# Mutating a minibinder against a Spo0A C-terminal domain protein

A phenylalanine sits among the leucines of one target helix, offering a binder a flat, nonpolar ring to pack against. It belongs to a Eubacteriales protein containing the C-terminal domain of sporulation initiation factor Spo0A. The binder is a helical miniprotein of 66 residues.

Target sequence: MKPAVLHVLILSGSAESHHIIRFVGIRSTIRGFHFLLYALQLCLSDDTYLLSVYKSLYVDIDAQFGTSRDNVDHCIRTAISNCWYKGNRELLISITGYELKQKPANGEFIDILYNYLCQEG

Starting binder: MTREDFEEIYRKAKENPEQMAIDLSEAISRLIRNGDETVEFEGFTLTADEAANLLFFVSLLVFKKQ

Predicted complex (target, then binder):
Amino acid sequence: MKPAVLHVLILSGSAESHHIIRFVGIRSTIRGFHFLLYALQLCLSDDTYLLSVYKSLYVDIDAQFGTSRDNVDHCIRTAISNCWYKGNRELLISITGYELKQKPANGEFIDILYNYLCQEG
Amino acid sequence: MTREDFEEIYRKAKENPEQMAIDLSEAISRLIRNGDETVEFEGFTLTADEAANLLFFVSLLVFKKQ
């Protein structure tokens, strides 16, 4: 198996991740987390992506990973559900700085994490 | 893996999140390559979903240090 998965996470701050993520059969949760990391990378480079998630952000994720807007949306939703129902919800809440009362929508989750990453302290 | 175990690994990751991300990515690669349901990591047994979730949070630490 592919040192490529390791490369994707190290290179999430770069433009080379798309050929690494093309591995067929990778679970929706794993793909969703990779889509989320790339989405955050895009937003950190240009925050106008947050204004047009379906029009700009998903389109560029589609192009990068050779997939579809619906698949990106689905996989991100699956990854968020994993964090919410099966992951460490208390850690997620501590990162956001406030208690989430319900599972966030994809755009909301990306926006929350983007703001977290922009807080340098 | 328990919530406390997750938090212990996450706490360790704060010291060198890039190396932890590399190690987790390799563990996930081994899990995928071998077709296994779980992988051993840092003395814990992780499912694919657990490892991916952990790697996501560790990757956020990497992004924050950049």

All structures here are computed, and each change in binding reflects a model's assessment of the interface rather than a measurement.

That phenylalanine is target F33. The binder's third helix lies across it and a hydrophobic surface that includes target L37, L91, L113 and L117, while the first helix meets target N88, E90 and L91. Each mutant is made from, and compared with, the best design so far, called the parent. Mutations always refer to the binder.

## E7H and F56Y

Binder E7, in helix 1, hydrogen bonds to target N88. Binder F56, in helix 3, nestles among target F33, L36, L37, F109 and L113. The predicted effect is strongly negative, and the parent stays. No reliable binding mode emerges. Burying a tyrosine hydroxyl could be costly, as could losing the hydrogen bond, but this pair cannot separate the two.

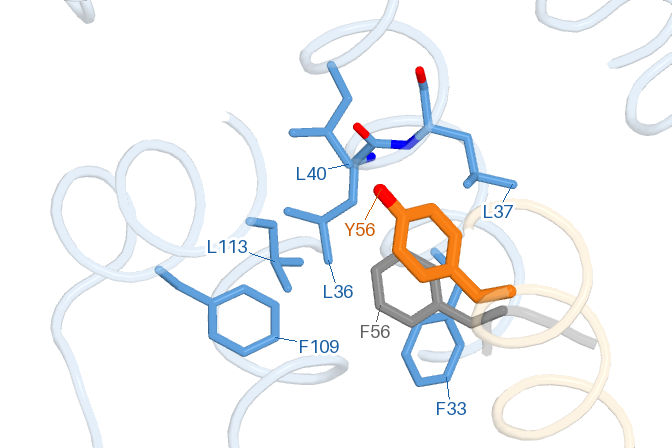
F56Y is overlaid on the parent's pose, with the old side chain gray, the new one orange, and target F33, L36, L37, L40, F109 and L113 blue. Dashes in these pictures mark polar contacts in a single prediction; the text goes by what most predictions agree on, which may be fewer bonds.

## S25D and K64R

Binder S25, in helix 2, has no stable target partner. Binder K64, in helix 3, lies against target Y116 and L117 and hydrogen bonds to the backbone of Y116 and Q119. The mutant underperforms badly in silico and is dropped. Its placement is uncertain. The new charge at 25 or arginine's broader tip at 64 might be responsible.

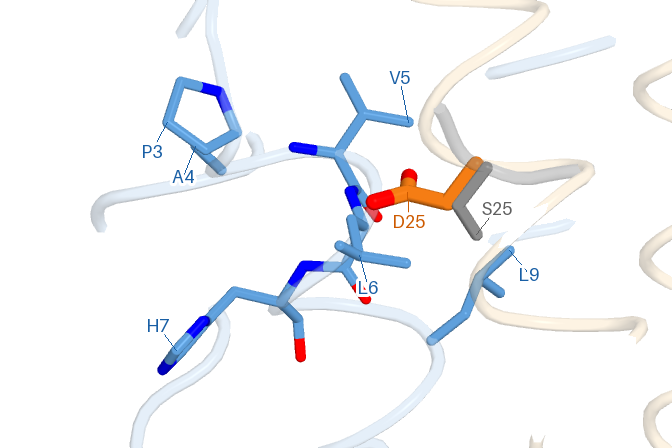
S25D is overlaid on the parent's pose near target P3, A4, V5, L6, H7 and L9.

## L60F

Binder L60, in helix 3, rests against target L113 and L117. Phenylalanine is expected to reduce affinity sharply, so leucine stays. The model finds no convincing complex, perhaps because a rigid ring cannot fit the space that leucine fills.

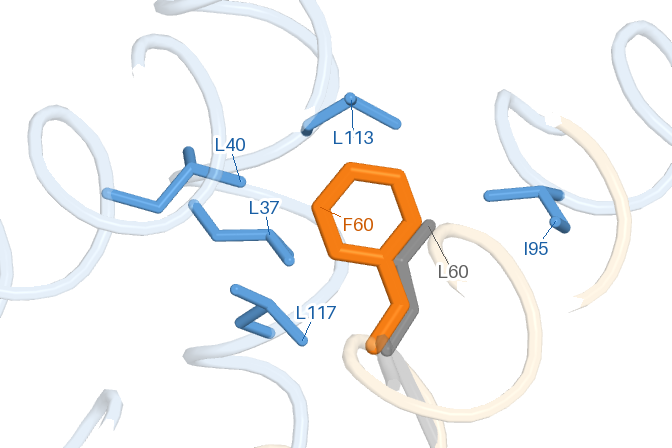
L60F is overlaid on the parent's pose among target L37, L40, I95, L113 and L117.

## F6Y

In helix 1, binder F6 contacts target N88 and L91. The predicted effect is neutral, and the parent is kept. Tyrosine still meets N88 but no longer L91, suggesting that this position tolerates a hydroxyl without profiting from it.

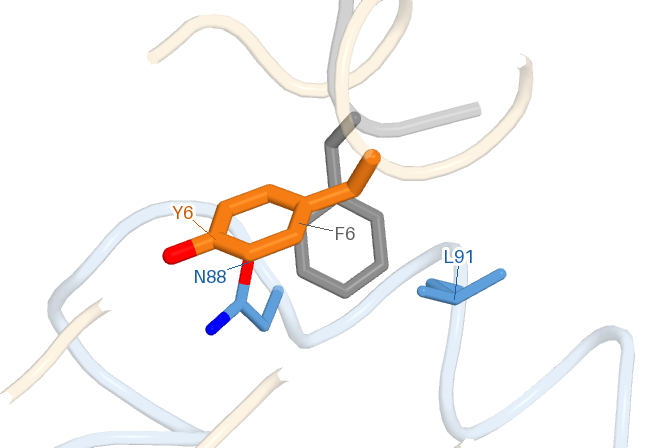
F6Y is shown beside target N88 and L91.

## R3K

Binder R3, early in helix 1, lies against target E90 and forms a salt bridge with it. Predicted affinity is essentially unchanged, and arginine stays. Lysine keeps the salt bridge without the packing, so the positive charge may be all that is useful here.

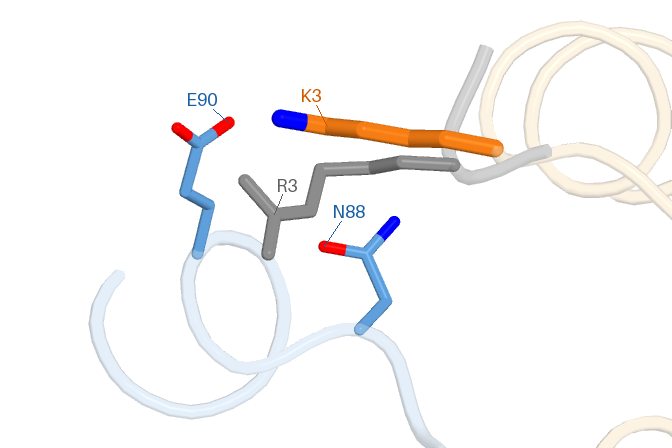
R3K is shown with target N88 and E90.

## N53L and F56M

In helix 3, binder N53 touches target F33 and hydrogen bonds to N82, while binder F56 fills its hydrophobic pocket. This mutant underperforms in silico and is set aside. The binder shifts: its L53 meets target F33, C83 and N88 without the hydrogen bond, and its M56 retains only F33. New contacts elsewhere, including a salt bridge from binder D49 to target K86, apparently fail to compensate. Either mutation could carry the cost.

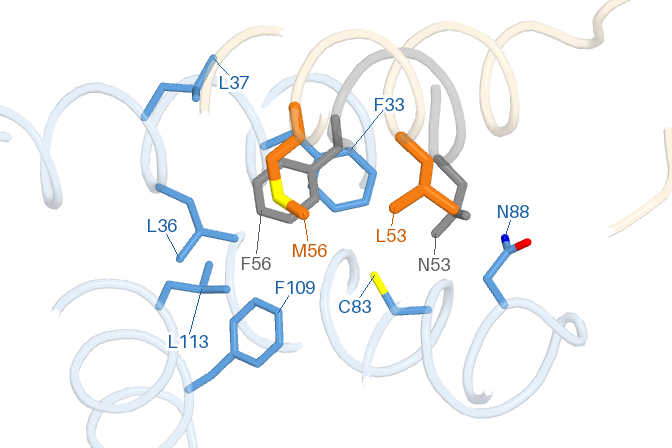
N53L and F56M are shown with target F33, L36, L37, C83, N88, F109 and L113.

## S25L

Binder S25, which makes no lasting target contact, now changes alone. The predicted effect is strongly negative, and serine remains. No dependable complex is found, and the parent's contacts do not explain why. With both aspartate and leucine appearing in poor mutants, this position may need a small side chain.

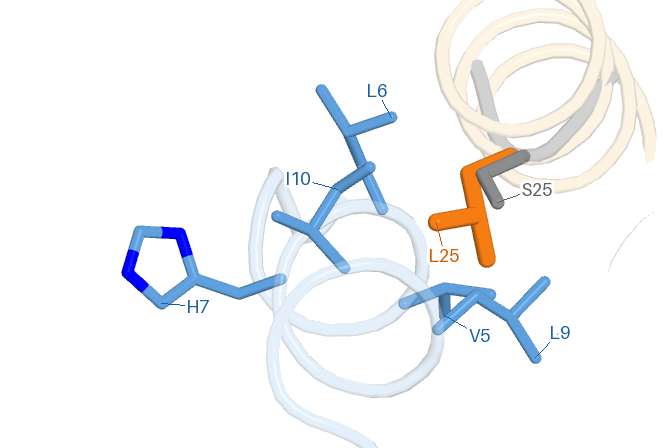
S25L is overlaid on the parent's pose near target V5, L6, H7, L9 and I10.

## E26H and F63I

Binder E26, in helix 2, has no regular target contact, whereas binder F63, late in helix 3, touches target L37, L40 and L117. The pair is expected to enhance affinity and becomes the parent. The binder repositions, with its I63 against target A4 and L117 and its H26 still unengaged. A smaller side chain at 63 may let the helix settle better, although neither mutation can be credited alone.

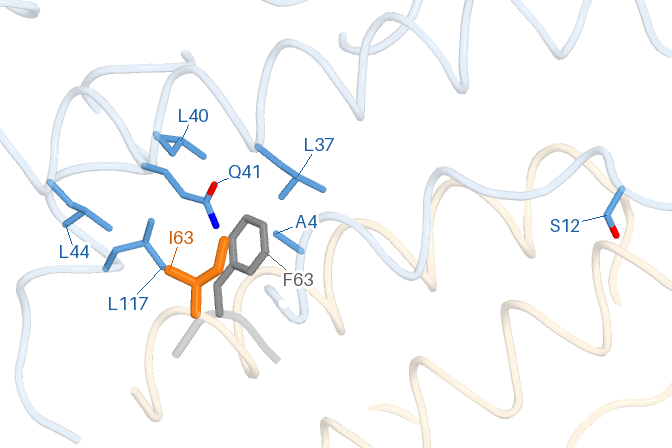
F63I is shown with target A4, S12, L37, L40, Q41, L44 and L117.

## L60K

Binder L60 still sits against target L113 and L117. Lysine underperforms by a wide margin in silico and is discarded. The binder cannot be placed reliably, plausibly because a charge would be buried among leucines. Together with L60F, this suggests that both shape and hydrophobicity matter.

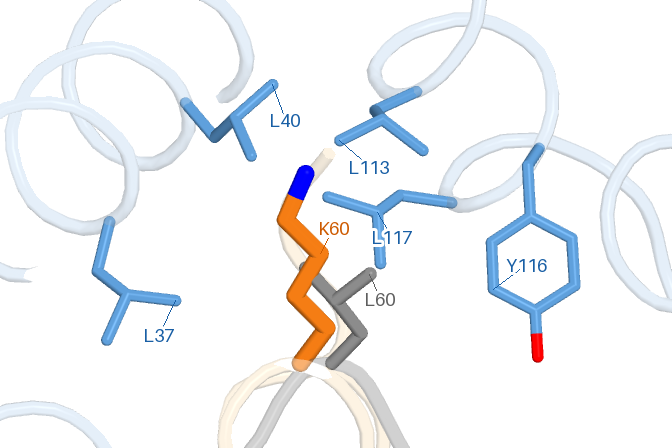
L60K is overlaid on the parent's pose among target L37, L40, L113, Y116 and L117.

## S29F and G35H

Binder S29, in helix 2, grazes target I10, and binder G35, in a loop, brushes target F23. The predicted effect is negligible, so neither mutation is kept. The phenylalanine reaches target A15 and the histidine target R22, a reminder that added contacts need not improve a design.

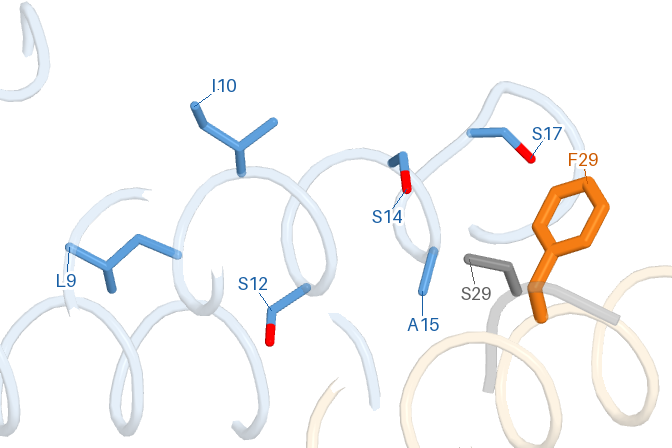
S29F is shown near target L9, I10, S12, S14, A15 and S17.

## F6T and S59F

Binder F6 touches target N88 and L91. Binder S59, in helix 3, contacts target L37 and hydrogen bonds to target H7. These mutations are expected to reduce affinity, and the parent stands. Threonine loses steady contact with the target. The new phenylalanine meets target V8 and L37 but cannot make the hydrogen bond. Either loss could matter.

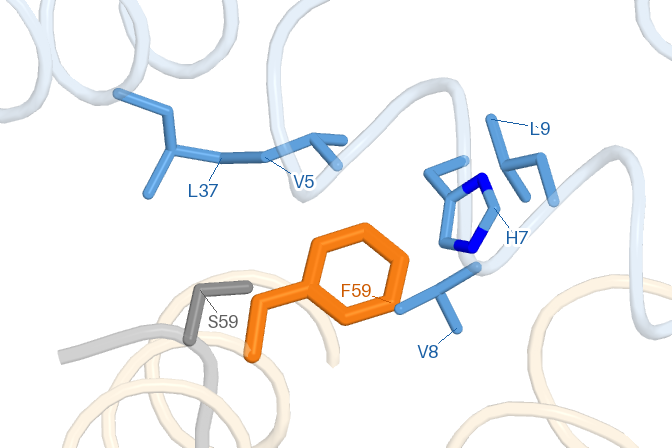
S59F is shown with target V5, H7, V8, L9 and L37.

## Y10V

In helix 1, binder Y10 leans on target L91 and I95 and hydrogen bonds to Y116. The predicted effect is negative, and valine is not adopted. It keeps only L91, the binder shifts, and binder N53 loses its hydrogen bond to target N82. Valine branches at its beta carbon and suits helices poorly, which may disturb how the binder sits.

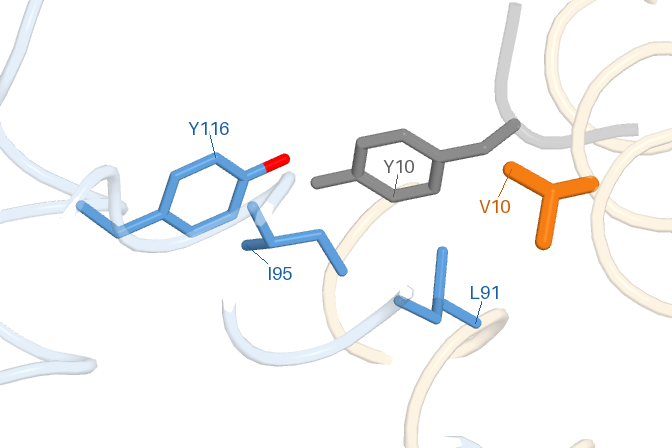
Y10V is shown with target L91, I95 and Y116.

## E50H

Binder E50, in helix 3, makes only glancing contact with target K86. The mutant outperforms the parent in silico and replaces it. Histidine is just as peripheral, though neighboring binder D49 gains packing against target N82. Any benefit seems indirect, since the contacts at position 50 do not account for it.

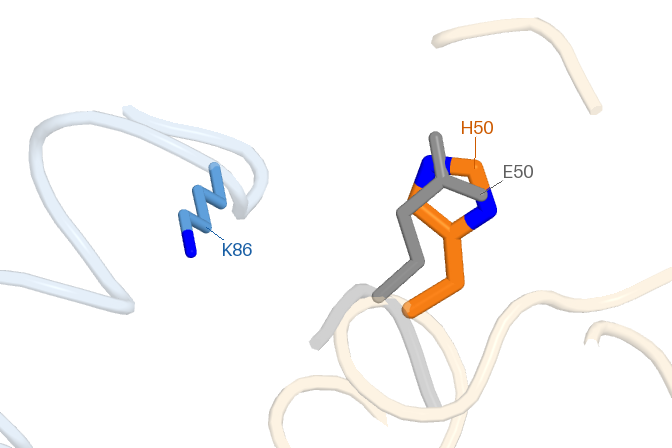
E50H is shown beside target K86.

## F56Y

Binder F56, surrounded by target F33, L36, L37, F109 and L113, now changes alone. Tyrosine is expected to reduce affinity greatly and is rejected. No trustworthy pose remains. The only addition is a hydroxyl, which probably finds neither room nor a hydrogen bond partner in this pocket.

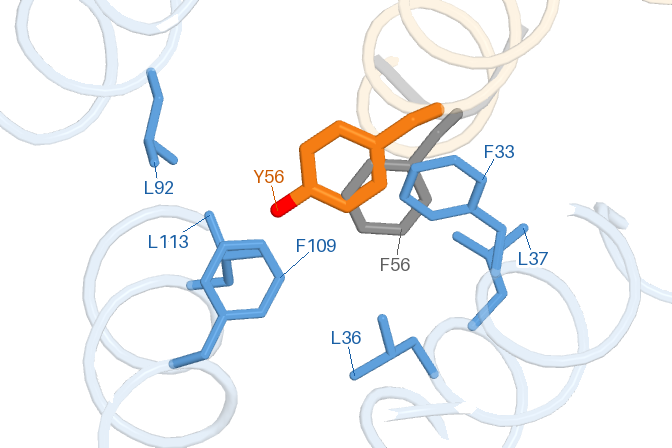
F56Y is overlaid on the parent's pose among target F33, L36, L37, L92, F109 and L113.

## Y10M

Binder Y10 still contacts target L91 and I95 and hydrogen bonds to Y116. The predicted effect is positive, making this the new parent. Yet methionine holds no steady target contact, so contacts do not explain the gain. Its flexible, helix-friendly side chain may suit the binder's own fold better than tyrosine or valine does.

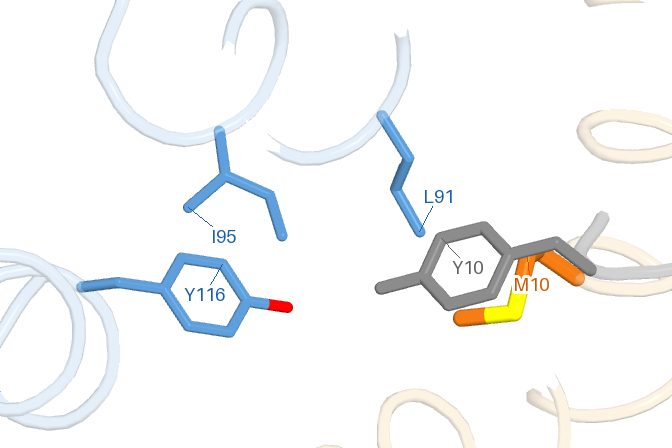
Y10M is shown with target L91, I95 and Y116.

## F6I

Binder F6 continues to rest on target N88 and L91. Isoleucine underperforms in silico, so phenylalanine stays. Both partners are retained, but binder N53 loses target F33 and binder L60 loses target L117. An aromatic ring here may help seat the whole binder, consistent with the tolerated tyrosine and the poorer threonine-containing mutant.

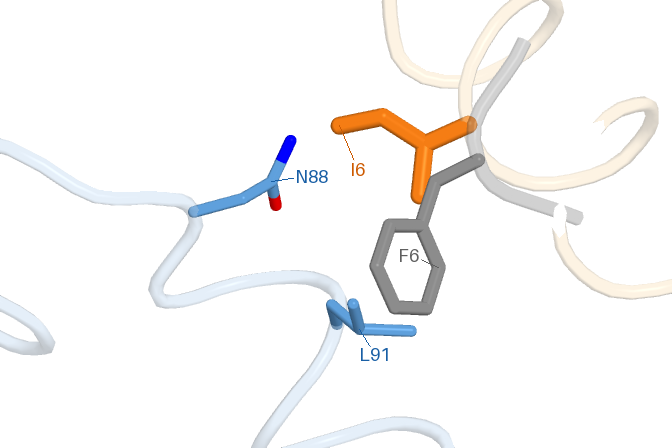
F6I is shown beside target N88 and L91.

## N53D

Binder N53 touches target F33, C83 and G87 and hydrogen bonds to N82. The predicted effect is negative, and asparagine is retained. Aspartate keeps only C83 and bonds instead to the backbone of target N88, while binder A52 loses target F33. A charge is probably less welcome than a neutral amide at this hydrophobic edge.

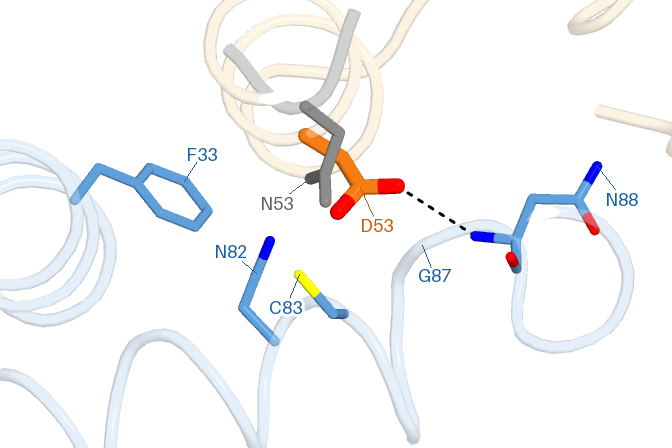
N53D is shown with target F33, N82, C83, G87 and N88.

## The design with Y10M, E26H, E50H and F63I

The best design carries these four mutations. It far outperforms the starting binder in silico, and its interface is predicted with confidence.

Final binder: MTREDFEEIMRKAKENPEQMAIDLSHAISRLIRNGDETVEFEGFTLTADHAANLLFFVSLLVIKKQ

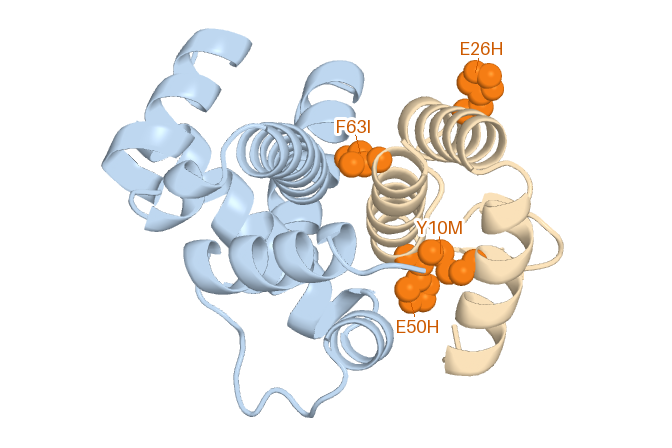
The final complex shows the target in pale blue and the binder in pale orange, with the mutated side chains as orange spheres.

## What this target wants

The predictions favor a closely fitted hydrophobic face on binder helix 3. Position 56 prefers phenylalanine in the pocket beside target F33, and position 60 prefers leucine against target L113 and L117. Binder F57, never varied, covers target C83, L91 and I95. Binder I63, tested only alongside H26, ends up against target L37, Q41 and L117.

Around that core, the models favor a neutral amide at binder 53 to hydrogen bond with target N82 and an aromatic ring at binder 6. Either arginine or lysine serves at binder 3, near target E90. Binder K64 bonds to the target backbone, though its contribution is never isolated. Methionine at 10 and histidine at 50 are favored despite little direct contact.

The predictions argue against a hydroxyl at binder 56, a ring or positive charge at 60, a negative charge at 53, beta-branched residues at 6 and 10, and a larger side chain at 25.